Biochemist: A valine near the end of a helix in our target, Bcl-2-like protein 15 from Cypriniformes, sits ringed by side chains of a 93-residue minibinder.

The target is: MAAADFQKQTCDVIHCLLQYNELHFDMVESDGPEDENSFDPIKIASKLRELGDDYDERVIQPLMKNVQKAAADQVMTAFSDSVESLCKMWVVERAEVASEKQLLKAAITLGLFMTKNCPDKTNVVEVAMMGFINNRLTNWIAEQGGWVSFSKNSM

The starting binder is: SAELAENTAFVIEMLYRHARKIIERLESGKVPIARLAEIVNNFFDPEDQKKFIRMVLGGDEEAEKITEELLKIVEKLRKELLEAIEKKAKELQ

Structure prediction before any mutation:
Amino acid sequence: MAAADFQKQTCDVIHCLLQYNELHFDMVESDGPEDENSFDPIKIASKLRELGDDYDERVIQPLMKNVQKAAADQVMTAFSDSVESLCKMWVVERAEVASEKQLLKAAITLGLFMTKNCPDKTNVVEVAMMGFINNRLTNWIAEQGGWVSFSKNSM
Amino acid sequence: SAELAENTAFVIEMLYRHARKIIERLESGKVPIARLAEIVNNFFDPEDQKKFIRMVLGGDEEAEKITEELLKIVEKLRKELLEAIEKKAKELQ
Repeated sequence: MAAADFQKQTCDVIHCLLQYNELHFDMVESDGPEDENSFDPIKIASKLRELGDDYDERVIQPLMKNVQKAAADQVMTAFSDSVESLCKMWVVERAEVASEKQLLKAAITLGLFMTKNCPDKTNVVEVAMMGFINNRLTNWIAEQGGWVSFSKNSM
Repeated sequence: SAELAENTAFVIEMLYRHARKIIERLESGKVPIARLAEIVNNFFDPEDQKKFIRMVLGGDEEAEKITEELLKIVEKLRKELLEAIEKKAKELQ
């Protein structure tokens, strides 16, 4: 039950992250927060977009193509492999300890890049990203207090 | 091909750029020695680098020959970086 609720929240957040454009997020920001403890996937997704801005296109292009080429039953594995590669490069470049936050940032960066450059693949990327988060980041996000607390404190 | 040569040069550039960054951190003393060793082993893991190199070069026969040569550079850099880290650790004792 609690795991199913978290998976639903993740689905909602990732759907908003990948399917909504900048105009939608601008409209939400003008409304302001109604209840800081309520689950608002559009607001959470808006904050997640801020994590995924920097990339070296020469590095991202082959990672994206790796996901594009994957057979339907291998897309999540391909996405995970590409995210891991990006994260490893960032660990070296940024002098940061490898962390789940860096994995999340790498997943967001790749997902947003693919949505922009391969919009016909957005639904496939959404599913792969949800799977990656569920497999690698669920326990960590729970340790942050769930999506609501994470969006307020850890971003 | 010209594309394959350009992508090969990119991979070599990436490998040496990251090795240089690790040396800079080792010399600065701002990152724990054990952390740097972990970073070297994580980044210069030959199986992980093989996956990345194949993503960049592709998997055809010509690209696979180049991939095997690039993995020798990966192992050389891993060895040299770990030796530099070990030397620094002994100097600090």

Structural biologist: All structures and binding effects here are computed, not measured, and may be mistaken. Each mutation is made in the best binder so far, the parent.

Biochemist: Does D48H improve binding?

Structural biologist: Yes, it is a predicted improvement and becomes the parent. In helix 3, aspartate forms a salt bridge with target K88. Histidine gives that up but rests against both K88 and S85, so fit may matter more than charge here.

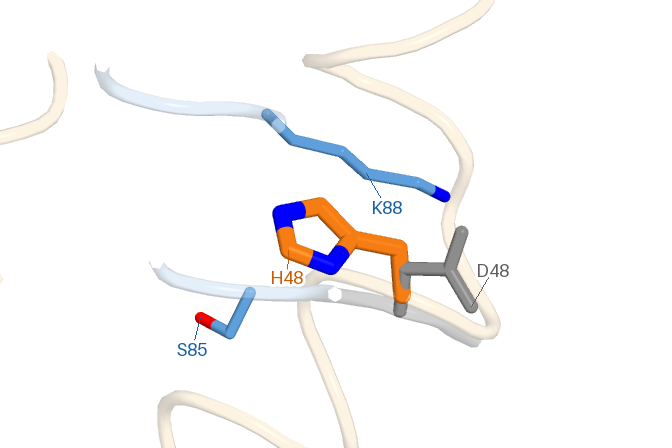
D48H beside target S85 and K88, with the old side chain gray, the new one orange and target residues blue. In every panel, a dashed line is a polar contact in that particular model; a bond that most other predictions lack is treated as absent in the text.

Biochemist: Would K51Q be worth keeping?

Structural biologist: No, predicted binding declines. This helix 3 lysine pairs with target D81. Glutamine still touches and hydrogen-bonds to D81, which suggests the missing charge matters.

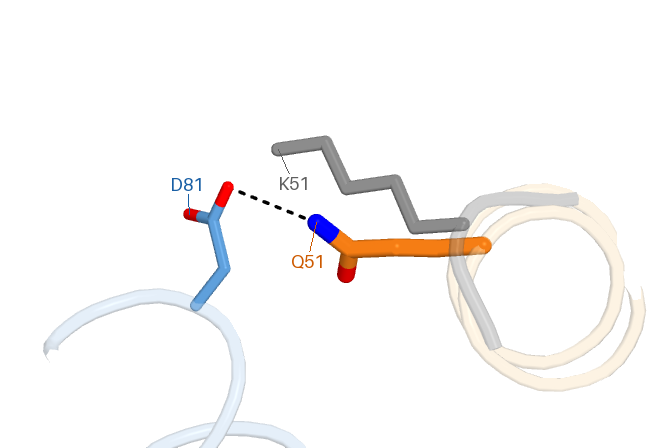
K51Q beside target D81.

Biochemist: Does H18V favour or disfavour binding?

Structural biologist: It strongly disfavours modelled binding. From helix 1, histidine lies against target M89 and V92 and hydrogen-bonds to E93. The mutant cannot be placed reliably; perhaps valine is too short and branched.

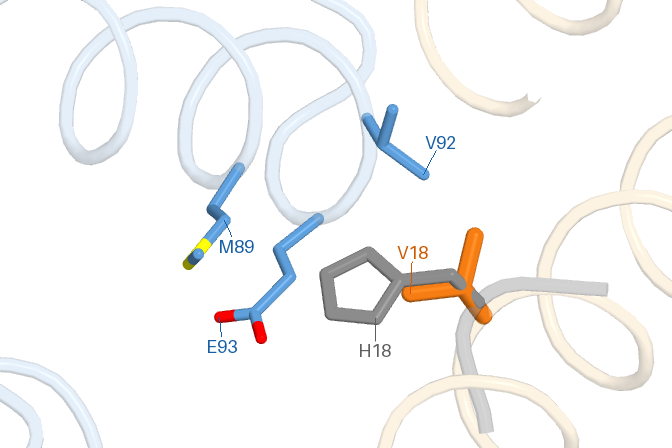
H18V near target M89, V92 and E93.

Biochemist: E13D with N42R: keep or toss?

Structural biologist: Toss; expected binding worsens sharply. The parent's E13, in helix 1, pairs with target R58, and its N42, in helix 2, touches target K88. No dependable arrangement emerges for the mutant, and neither mutation can be blamed alone.

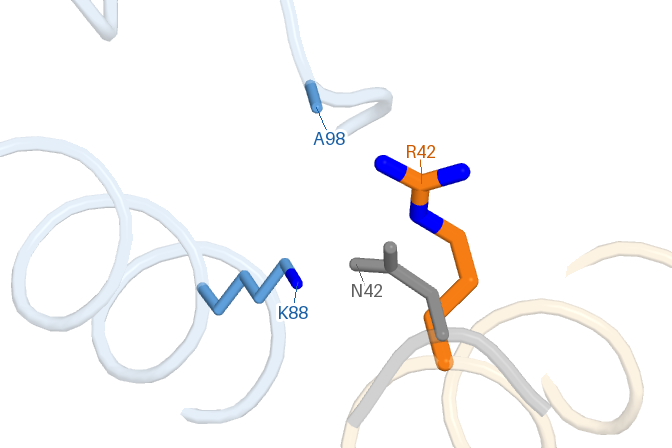
N42R near target K88 and A98.

Biochemist: Is H48Q an improvement?

Structural biologist: No, a predicted regression. Glutamine keeps target K88 but loses S85, which the histidine ring may cover better. Binder M14 also leaves target V59, and binder R17 loses its salt bridge to target E93.

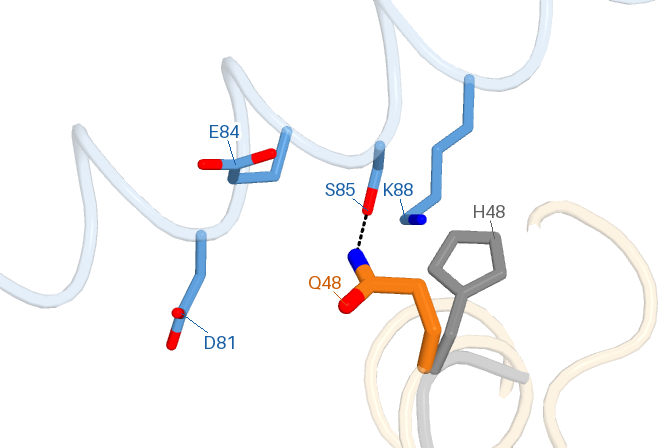
H48Q near target D81, E84, S85 and K88.

Biochemist: Would M55F be worth adopting?

Structural biologist: No, computed binding declines. Methionine in helix 3 meets target N66 and D81. Phenylalanine adds P62 and L63, but touching more need not mean fitting better: a flexible chain may suit this spot more than a rigid ring.

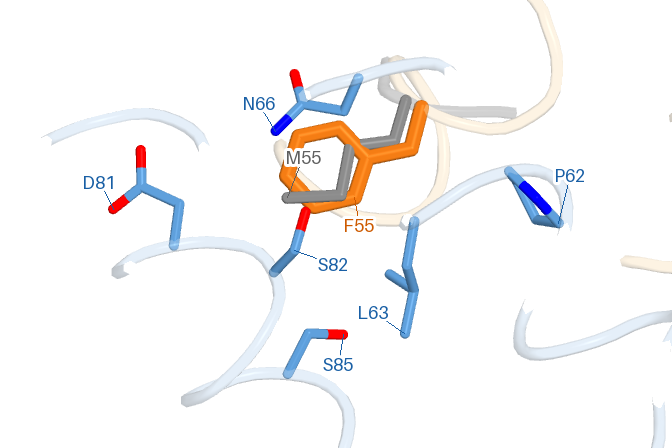
M55F among target P62, L63, N66 and D81.

Biochemist: Which way does H18I push binding?

Structural biologist: Steeply down, in the prediction. Isoleucine touches target V92 and E93 but loses M89 and the hydrogen bond, while binder I39 leaves target V91. Like valine, it branches next to the backbone, which may fit poorly here.

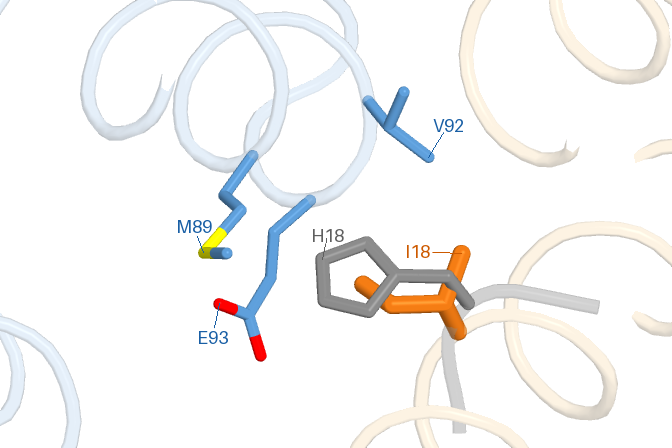
H18I near target M89, V92 and E93.

Biochemist: Keep or toss E13P?

Structural biologist: Toss; predicted binding is far worse. The salt bridge to target R58 goes with nothing replacing it, and binder M14 loses target V59. Proline, lacking a backbone NH, probably also disturbs helix 1.

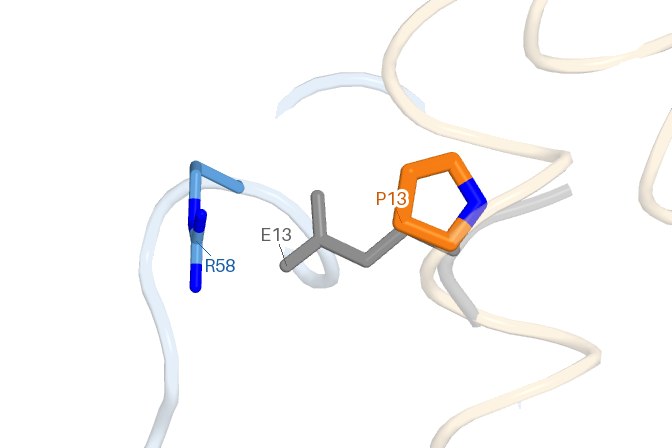
E13P beside target R58.

Biochemist: Does H18K improve on the parent?

Structural biologist: No; modelled binding is about the same. Lysine only grazes target M89, and the binder shifts. Its R25 gains a salt bridge to target E93, which its V31 now touches too. That may offset binder M14, R17 and I22 losing target V59, E93 and V92, respectively. The parent stays.

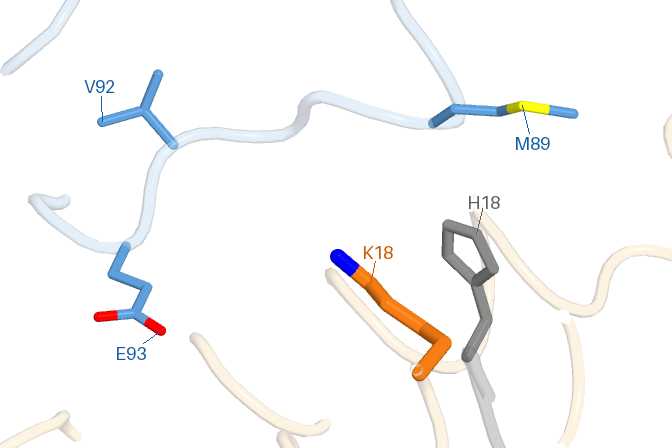
H18K near target M89, V92 and E93.

Biochemist: Would H18M with N42Q be worth keeping?

Structural biologist: Not especially; expected binding barely changes, so neither is retained. Methionine lies against target V92 and E93, without M89 or the hydrogen bond. Glutamine only brushes target K88, V91 and A98, while binder I39 gains target A95. Gains and losses may cancel.

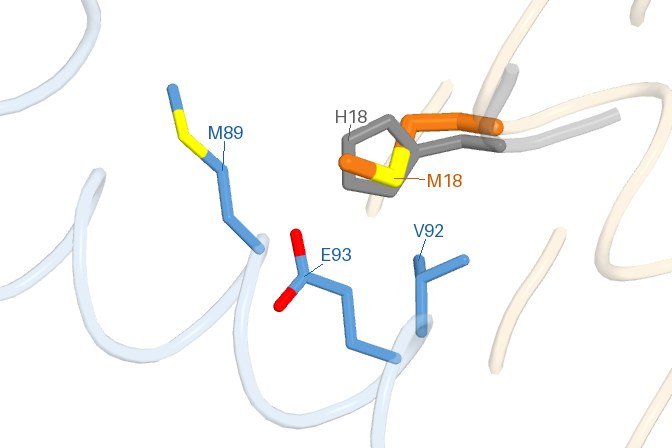
H18M near target M89, V92 and E93.

Biochemist: Does R78K favour or disfavour binding?

Structural biologist: It favours predicted binding and is carried forward. Neither residue, in helix 4, makes lasting contact with the target. Binder R17 no longer sits near the like-charged target R58, which may ease repulsion, but the contacts don't explain how the mutation would cause that.

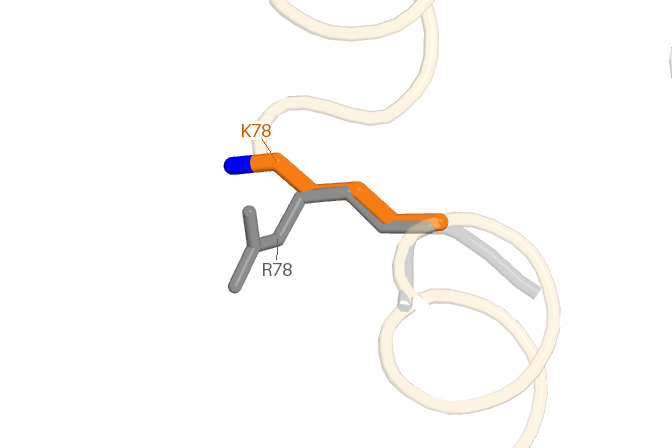
R78K, with no target residue close enough to draw.

Biochemist: M14E with F52W: keep or toss?

Structural biologist: Keep; computed binding improves, making this the parent. In helix 1, methionine lies against target V59 and M89, whereas glutamate just skims V59. In helix 3, tryptophan keeps phenylalanine's contact with target M89 but loses L63. Elsewhere, binder R25 gains a salt bridge to target E96, and binder R35 gains hydrogen bonds to target S99 and the V97 backbone. Those polar links may explain the gain, though neither mutation can take sole credit.

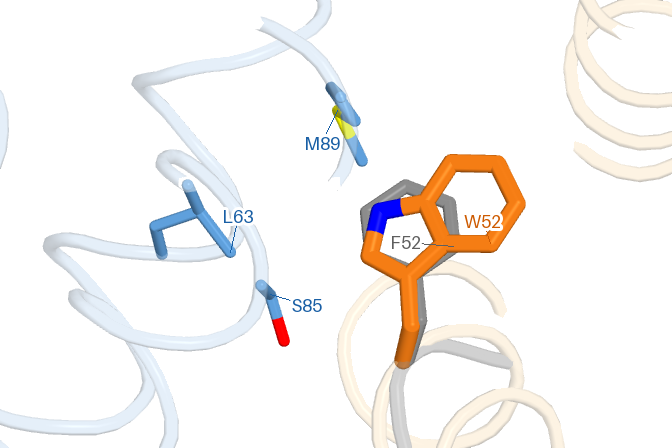
F52W near target L63, S85 and M89.

Biochemist: Is M55S an improvement?

Structural biologist: No, a large predicted regression, with no trustworthy placement of the binder. Serine is probably too small to replace methionine against target N66 and D81. Taken with phenylalanine, that suggests a need for both length and flexibility.

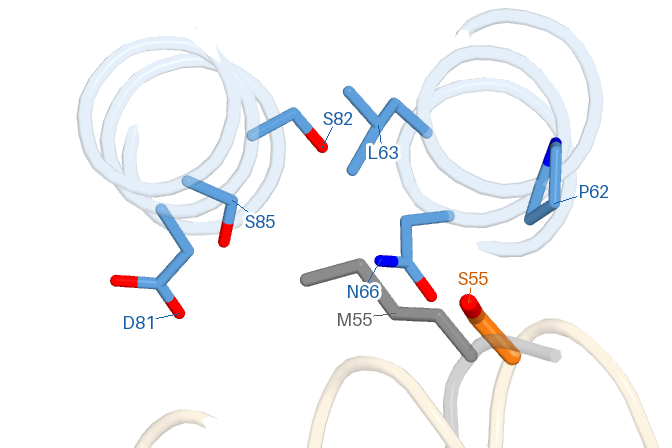
M55S among target P62, L63, N66 and D81.

Biochemist: Would A2P be worth adopting?

Structural biologist: Not especially; modelled binding hardly moves, and alanine stays. Neither residue steadily touches the target, though binder R25 loses target A95. Proline is generally easier to accommodate at a helix's start, as here, than in its middle.

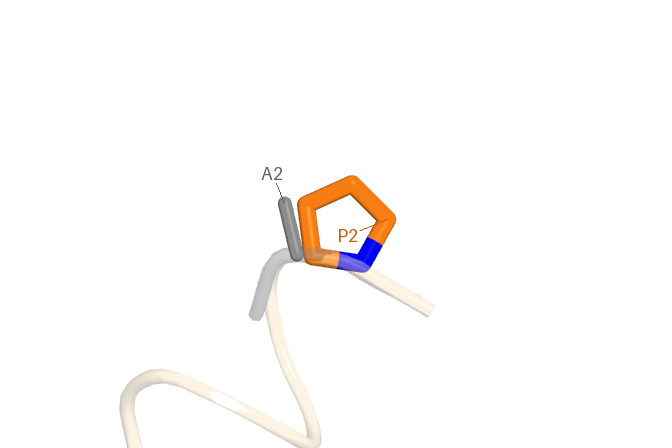
A2P, with no target residue close enough to draw.

Biochemist: Does R25W help or hinder binding?

Structural biologist: It is predicted to hinder it. This helix 1 arginine hydrogen-bonds to the target backbone at V92 and E93, touches A95 and pairs with E96. Tryptophan keeps V92 and A95 and adds R94, but loses the E93 and E96 links, a plausible cost. Binder E13 and H18 also lose target R58 and M89, respectively, and binder R35 trades its hydrogen bond to target V97 for simple contact.

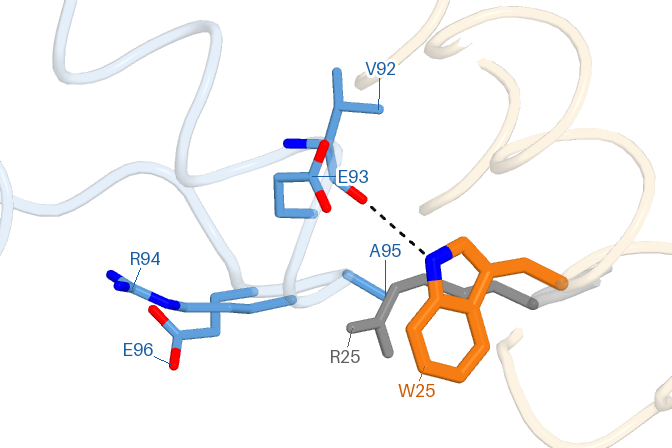
R25W beside target V92, E93, R94, A95 and E96.

Biochemist: Keep or toss R17N?

Structural biologist: Toss; expected binding falls sharply. Arginine in helix 1 forms a salt bridge with target E93, while the shorter, neutral asparagine finds no stable partner. Binder K21 takes over E93, apparently without compensating. Binder E14 also nears the like-charged target D56, and binder R25 and K51 lose their packing against target A95 and D81.

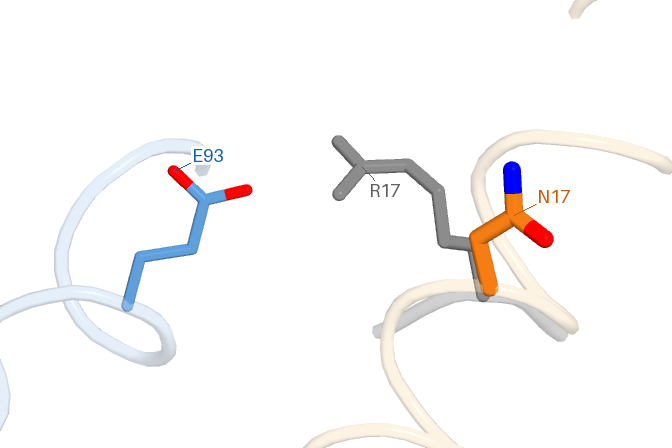
R17N beside target E93.

Biochemist: Does H18K with K51R improve binding?

Structural biologist: No, a large computed regression. Lysine keeps target M89 and V92 and pairs with E93, but arginine abandons target D81 and sits near the positive K88. Binder E13 and R17 lose their salt bridges, R17 nears target R58, and binder R35 loses target S99. Repulsion may contribute, but H18K alone is neutral only in an earlier parent, so K51R isn't isolated.

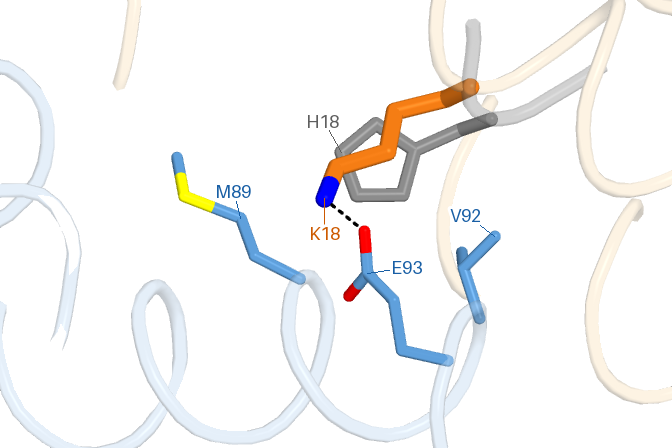
H18K near target M89, V92 and E93.

Biochemist: Which design is best overall?

Structural biologist: The one carrying M14E, D48H, F52W and R78K. Its predicted binding is far better than the starting binder's, and its interface is modelled with confidence.

Its sequence is: SAELAENTAFVIEELYRHARKIIERLESGKVPIARLAEIVNNFFDPEHQKKWIRMVLGGDEEAEKITEELLKIVEKLKKELLEAIEKKAKELQ

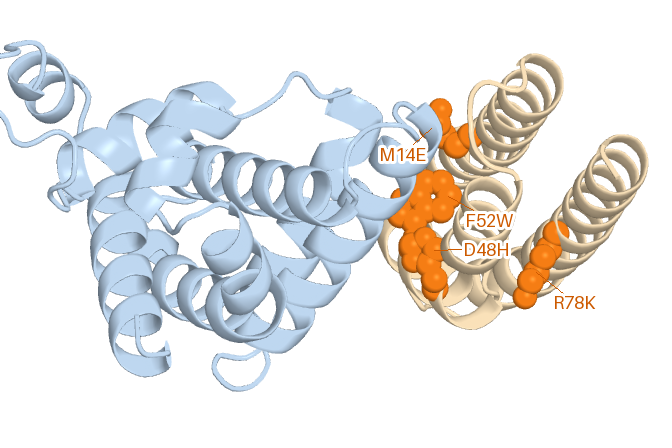
The final complex, with the target pale blue, the binder pale orange and side chains that differ from the start as orange spheres.

Biochemist: What does this target want from a binder?

Structural biologist: The predictions favour a nonpolar centre edged with matched charges. Binder H18, I22, I39, F43 and W52 cover the target's M89 and V92 patch, while binder F10 and V56 meet target V59 and P62.

Around that, they favour glutamate at binder position 13 for target R58, arginine at 17 for target E93, arginine at 25 for target E96 and the nearby backbone, and lysine at 51 for target D81. Binder R35 adds hydrogen bonds along the target's loop. Of the residues tried, histidine does best at binder position 48 and flexible methionine at 55, while 18 takes histidine or, in some settings, a long unbranched chain.

On the binder, they argue against valine or isoleucine at 18, proline at 13, a rigid ring or tiny side chain at 55, and removing the charges at 17, 25 or 51.